# Mutating a nanobody against a SnoaL-like protein

The target was a SnoaL-like protein from Actinomycetes.

Target sequence: MAVADLLEPADAVSLSAGGGRTRDTRLTPSAPGNPTPMVSIHELYRRWLDELWHGNRDVAADLVTEDFVGHWPDRDVTGPADLAAVVRETHAMFTDLSFALEVGPVVEGDLVAARWTGRGRTAQGPMRFVGHDILRVRDGRFAEYWVATRTDS

Starting nanobody, numbered sequentially along the chain: QVQLVESGGGLVQAGGSLRLSCAASESLRGFKIFGWFRQAPGPEREFVATIFLWFNLIYYRNSVKGRFTISRDNAKNTVYLQMNNMKPEDTAVYYCAASKEAKPLDEEDFKYWGQGTQVTVSS

The predicted pose of the binder on its target:
């Protein structure tokens, strides 16, 4: 089970201190066309967990790059469409599926790490599980994802 | 034609261990979920354990938690059930089951079944 998600270019200057910094920079990159607002990596991860993985699959293309690769325990998932499909299948296997952040997110450079708990109901009864996410940010979106999951005893 | 073949059953004394194997005739990657079920004389077949292969998430019947462990070996196309600290109430025919569909899994939702292997726990 993978929970994870989120978006905008990391501004390494705004995020470089780790730990005790709380600055969230909403900066417009210079470029032709529409400016892209800067979103903190913390807000990117919030949307990953709270929006994508709570069933809002439409945000997948906003949160991950076109060449996104997710490393699930059994196989890889590529691109926003395949990520959205994994979310759909996960929600099809459980009712009342929900996830809660337990630790983090911790941000260092272009990496995000977090620990979450999950719960849902199978046909056989309630199930609880835990997961650890690691995500790499590129161009304001998640480009690579590693997840480890375990059923919580 | 998908085939699941259980092996590893037999007689064990209470407190002992057995490992069941479920060998699939095709790659485990073609499946979403494997489960183990068991049927004792009299009662209906009951759920034992499920593994979601993509996510390595595992659900156990409460009475076997901490004693049984489901696992897999993708290279051998095999799912296992390690049964430790066995009790006489674990005596049953054990069945491996699999699904290629992602949905809530009742017994009826598994389309592929093995023929079963007898496990007997003596006191």

Nothing was measured: all structures and effects on binding are model predictions.

## Phe52→Ser

The first candidate put serine in place of the nanobody's Phe52, a CDR2 residue that lay against target Met93 and Phe94. The result was a large predicted loss, and the complex could no longer be modelled with confidence. Serine was probably too small and polar to cover that greasy patch.

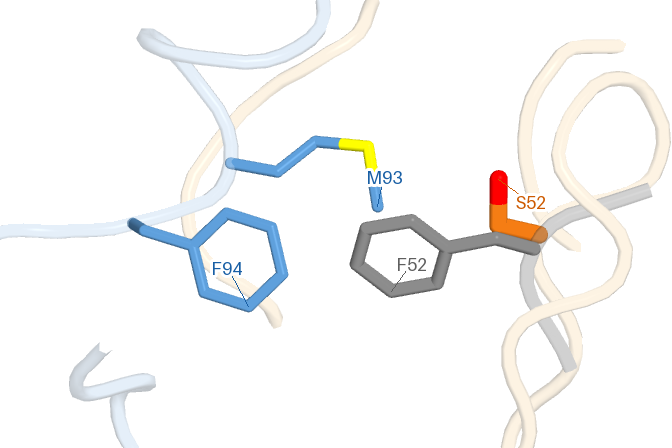
Phe52→Ser beside target Met93 and Phe94, with the old side chain gray, the new one orange and target residues blue. In every panel, a dashed line is a polar contact in that particular model; some don't hold up in repeat predictions, and the text doesn't count them.

## Ile58→Thr

Ile58, also in CDR2, made a backbone hydrogen bond to target Thr151. Threonine was superior by the score, and this candidate became the running best. The bond remained, and neighbouring Leu57 picked up target Met127. Perhaps the smaller, more polar side chain let this stretch settle more snugly.

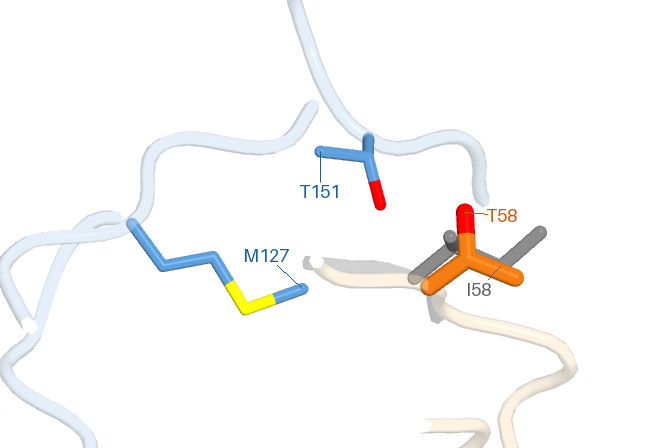
Ile58→Thr with target Met127 and Thr151.

## Leu57→Phe

CDR2's Leu57 now touched target Met127, Phe129, Thr149 and Arg150. Changing it to phenylalanine brought a predicted loss. The ring kept only Phe129 and Thr149, and new contacts from binder Trp54 and Phe55 did not compensate. A rigid ring apparently suited this space less well than branched leucine.

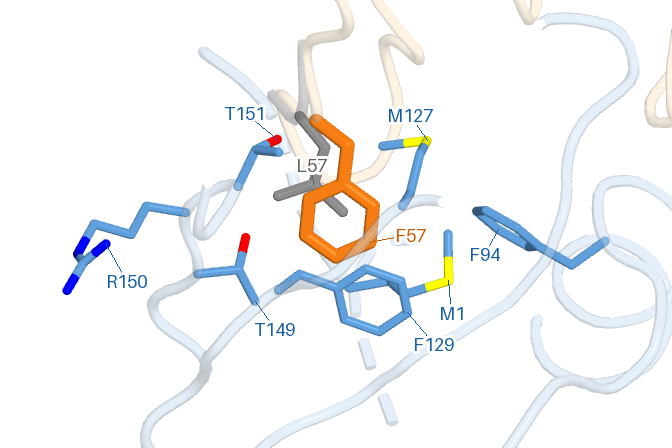
Leu57→Phe near target Met127, Phe129, Thr149 and Arg150, with the old binder superimposed on the new pose.

## Asn56→Asp

Asn56 in CDR2 rested against target Pro73. Aspartate left the score essentially unchanged and was not kept. It made the same contact, which presumably depended more on shape than on charge.

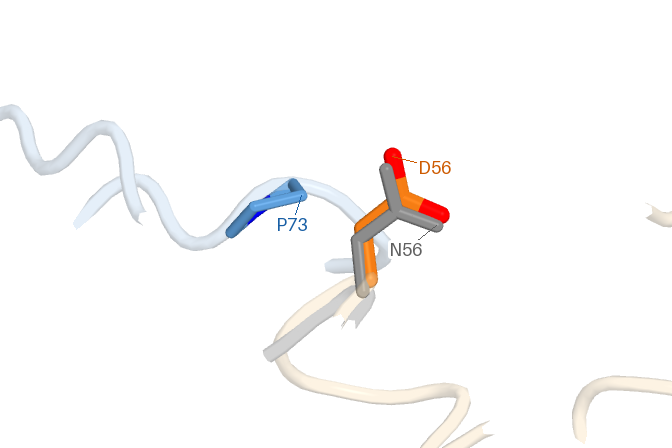
Asn56→Asp next to target Pro73.

## Tyr59→Ser

Tyr59 in CDR2 covered target Gln124, Gly125 and Met127 and hydrogen-bonded to the Gln124 backbone. The serine candidate was inferior by the score. Ser59 only grazed Gln124 and Met127, although binder Phe55 gained target Trp53 and Thr149. Removing so much bulk beside the target's loop was the likely cost.

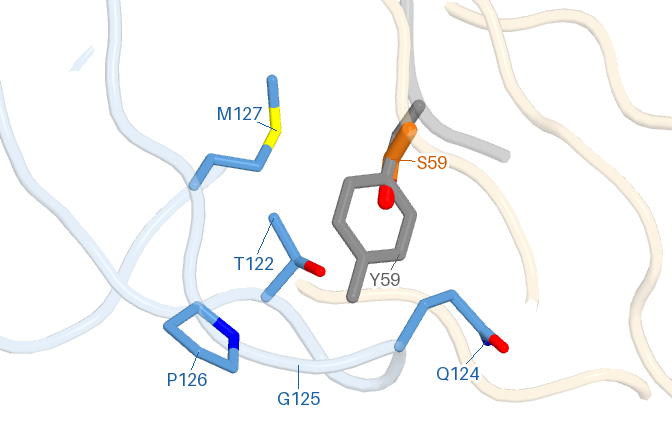
Tyr59→Ser with target Gln124, Gly125 and Met127.

## Lys103→Asp

In CDR3, Lys103 only brushed target Ala92 and Met93. Reversing its charge with aspartate gave a predicted loss. Asp103 made the same faint contacts, so these did not explain the result. A negative charge may have been unwelcome near the helix bearing target Glu89.

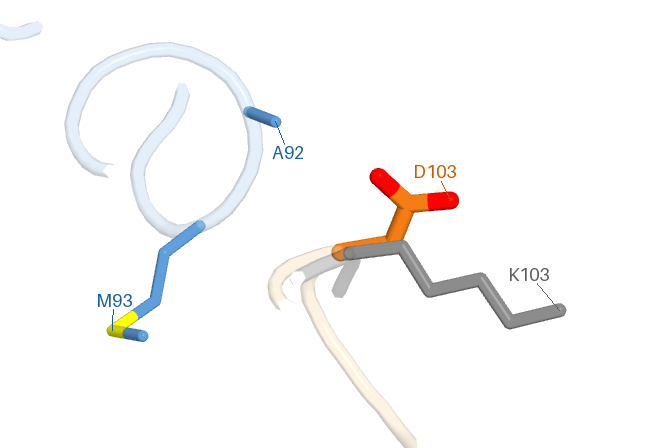
Lys103→Asp beside target Ala92 and Met93.

## Phe55→Arg and Ala102→Gly

Phe55 in CDR2 sat against target Trp72, Thr90 and Met93, with a backbone hydrogen bond to Thr149, while Ala102 in CDR3 touched target Glu89 and Met93. Mutating them to arginine and glycine made a candidate far inferior by the score, with no reliable placement on the target. Arginine may have brought charge into a largely nonpolar site, and glycine may have loosened CDR3, but their effects could not be separated.

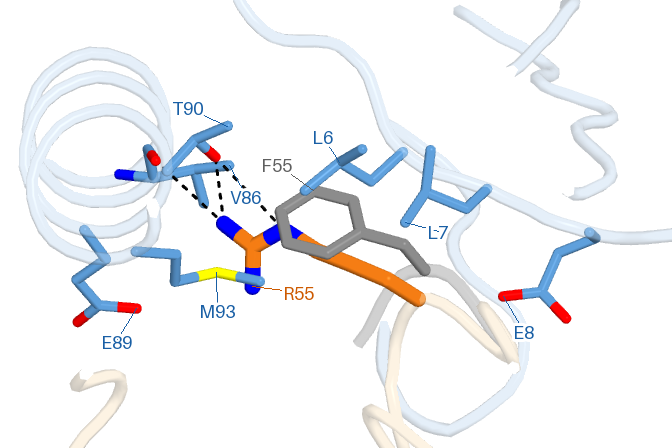
Phe55→Arg with target Val86, Glu89, Thr90 and Met93.

## Phe55→Ile

Isoleucine alone then replaced the Phe55 ring that met target Trp72, Thr90 and Met93. A predicted loss followed. Ile55 kept the backbone bond to Thr149 but traded those three partners for target Met1, and binder Arg29 lost its backbone bond to target Arg75. Hydrophobicity alone seemed insufficient without the reach and flat face of a ring.

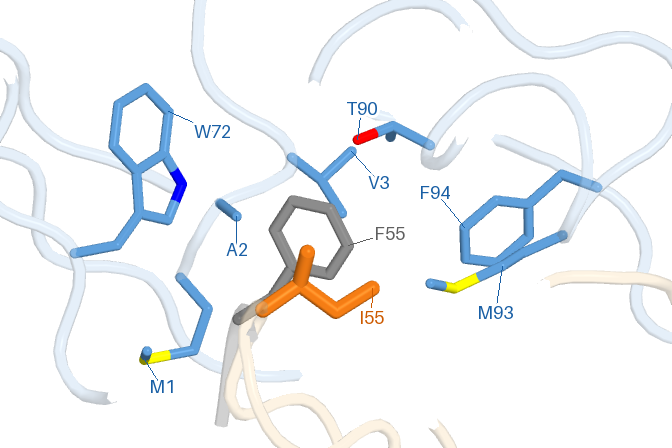
Phe55→Ile with target Met1, Trp72, Thr90 and Met93.

## Phe55→Trp

The next candidate placed tryptophan at the same site, where Phe55 contacted target Trp72, Thr90 and Met93. This was a predicted gain and became the running best. Trp55 met target Trp53, Trp72, Thr90, Trp116 and Thr149, kept the backbone bond to Thr149 and added a hydrogen bond to Thr90. The larger indole probably filled this tryptophan-lined pocket better while offering a donor to its threonine.

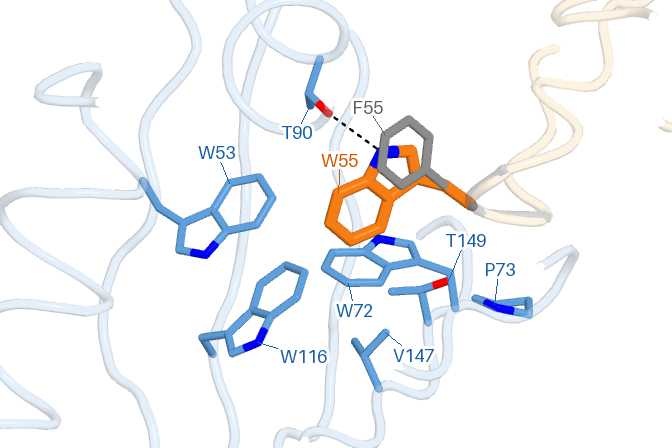
Phe55→Trp among target Trp53, Trp72, Thr90, Trp116 and Thr149.

## Phe52→Met and Lys103→Ser

By now binder Phe52 touched target Met93, Phe94, Thr122 and Met127, while Lys103 still skimmed Ala92 and Met93. With methionine and serine in their places, the score held about level, and the running best stood.

Met52 retained all its partners but Thr122, and Ser103 stayed peripheral. CDR3 gained contacts with target Thr122 and Ala123, while binder Trp54 lost its backbone bond to target Asp74 and Leu57 lost target Met127. Methionine seemed able to supply the hydrophobic bulk that serine had lacked at 52, though the paired mutations could have offset each other.

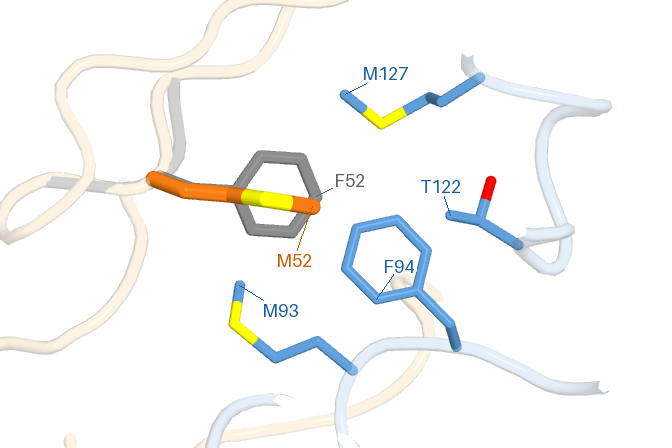
Phe52→Met with target Met93, Phe94, Thr122 and Met127.

## Phe31→Glu and Thr58→Leu

Phe31 in CDR1 and Thr58 in CDR2 made backbone hydrogen bonds to target Arg75 and Thr151, respectively. Glutamate at 31 with leucine at 58 proved inferior by the score. Glu31 lost its bond and formed no salt bridge with Arg75, whereas Leu58 kept its bond and binder Tyr59 gained one to the backbone of target Pro126. The lost bond, or renewed hydrophobic bulk at 58, could have been responsible.

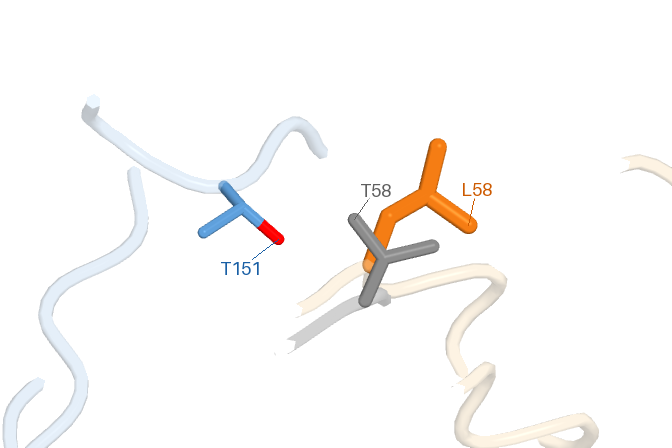
Thr58→Leu beside target Thr151.

## Leu53→Asn and Ala102→Asn

Leu53 in CDR2 had only glancing contact with target Asp74 and Arg75, and binder Ala102 lay against target Glu89 and Met93. Turning both into asparagine produced a large predicted loss.

Asn53 remained marginal, Asn102 exchanged Met93 for Ala92, and binder Leu57 let go of target Thr149, although binder Arg29 and Trp54 gained interactions. These shifts hardly accounted for so large a drop. Leu53 may have supported the shape of CDR2, or position 102 may have needed a small nonpolar group.

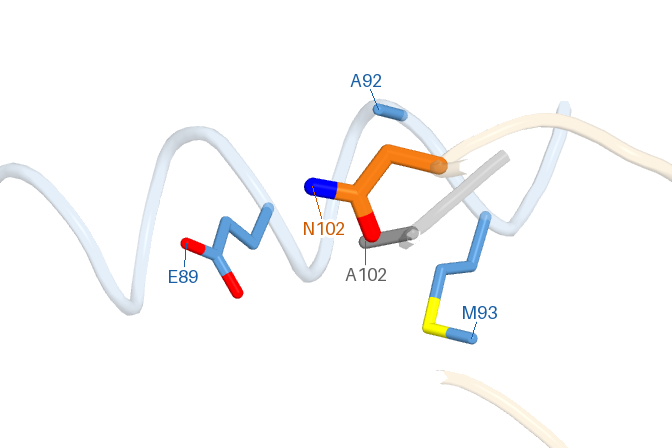
Ala102→Asn with target Glu89, Ala92 and Met93.

## Tyr59→Leu

Leucine was next substituted for binder Tyr59, which lay along target Gln124, Gly125 and Met127 and bonded to the Gln124 backbone. There was no appreciable predicted change, and tyrosine stayed.

Leu59 made only light contacts and no hydrogen bond. Binder Leu105 and Asp106 reached target Thr122 and Ala123, respectively, while Phe52 lost Thr122. Since serine had cost something here and leucine had not, bulk may have mattered more than the hydrogen bond, though CDR3 could also have compensated.

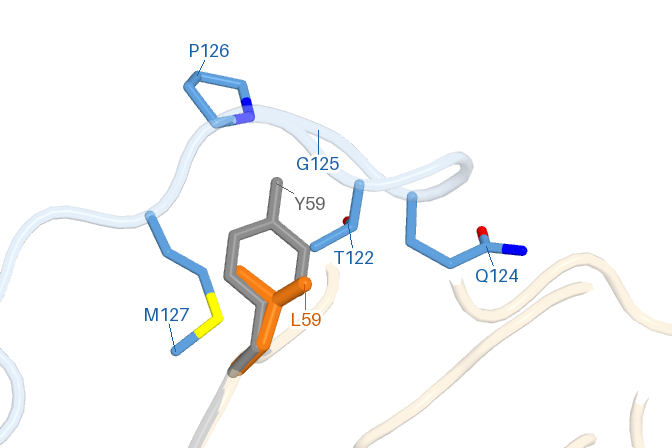
Tyr59→Leu along target residues Thr122 and Gln124 to Met127.

## Asp106→Thr

Asp106 in CDR3 lay at the fringe of target Ala123 and Gln124. The threonine candidate scored about the same and was set aside. Its contacts were equally slight, suggesting that the charge contributed little here.

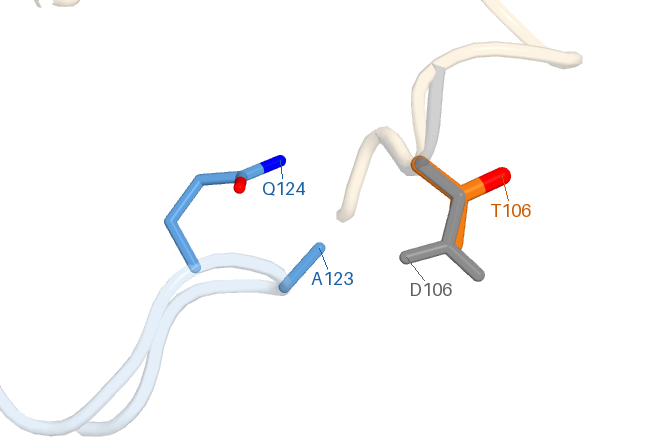
Asp106→Thr near target Ala123 and Gln124.

## Trp54→Met and Pro104→Asn

Trp54 in CDR2 leaned on target Arg75, Val77 and Val86 and shared a backbone hydrogen bond with Asp74. Pro104 in CDR3 scarcely reached target Ala92, Met93, Thr95 and Ala123. Methionine at 54 with asparagine at 104 was superior by the score, and both were carried forward.

Met54 kept Arg75, Val86 and the Asp74 bond, exchanging Val77 for Trp72. Asn104 settled against Met93 and Thr122 and bonded to the Ala123 backbone through both its main chain and side chain. Binder Leu105 added contacts with target Thr122 and Gln124, and Tyr59 bonded to the target Pro126 backbone, while Phe52 lost Thr122. Flexible methionine may have fitted better, and asparagine offered hydrogen-bond donors that proline lacks, but neither mutation was tested alone.

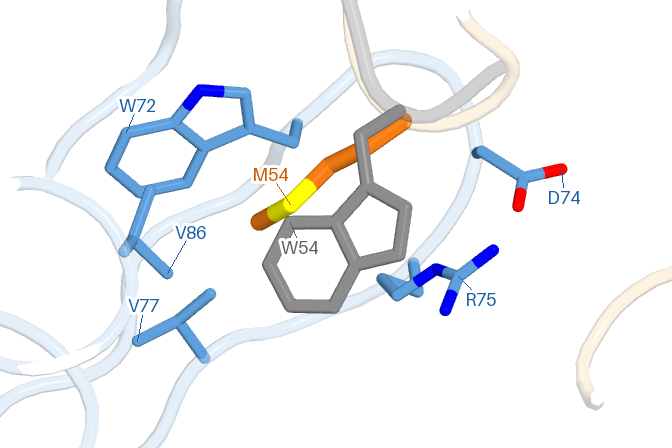
Trp54→Met with target Trp72, Asp74, Arg75, Val77 and Val86.

## The final design and what the target wants

The best design carried Trp54→Met, Phe55→Trp, Ile58→Thr and Pro104→Asn. It was far superior to the start by the score, with a confidently modelled interface.

Final sequence: QVQLVESGGGLVQAGGSLRLSCAASESLRGFKIFGWFRQAPGPEREFVATIFLMWNLTYYRNSVKGRFTISRDNAKNTVYLQMNNMKPEDTAVYYCAASKEAKNLDEEDFKYWGQGTQVTVSS

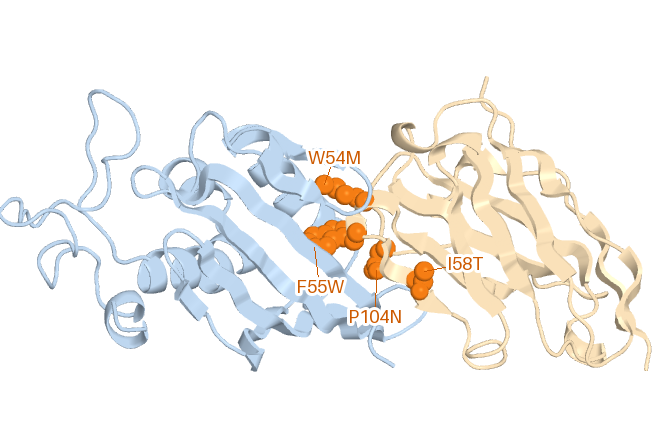
The final complex, with the target pale blue, the binder pale orange and the mutated side chains as orange spheres.

The predictions favored an interface carried by CDR2: tryptophan at 55 in the target's aromatic pocket, a large hydrophobe at 52 over target Met93 and Phe94, leucine at 57, threonine at 58 and a bulky residue at 59. As a pair, Met54 and Asn104 were also preferred, the latter fastening CDR3 to the backbone of target Ala123. Salt bridges from binder Lys32 to target Glu89 and binder Arg72 to target Asp74 were present in both the starting and final models but went untested. Binder positions 56 and 106 tolerated the changes tried.

The predictions argued against serine at 52 or 59, isoleucine at 55, phenylalanine at 57 and aspartate at 103. Arg55 with Gly102, Asn53 with Asn102, and Glu31 with Leu58 were disfavored as pairs. Both changes to Ala102 accompanied large predicted losses, making alanine the cautious choice there.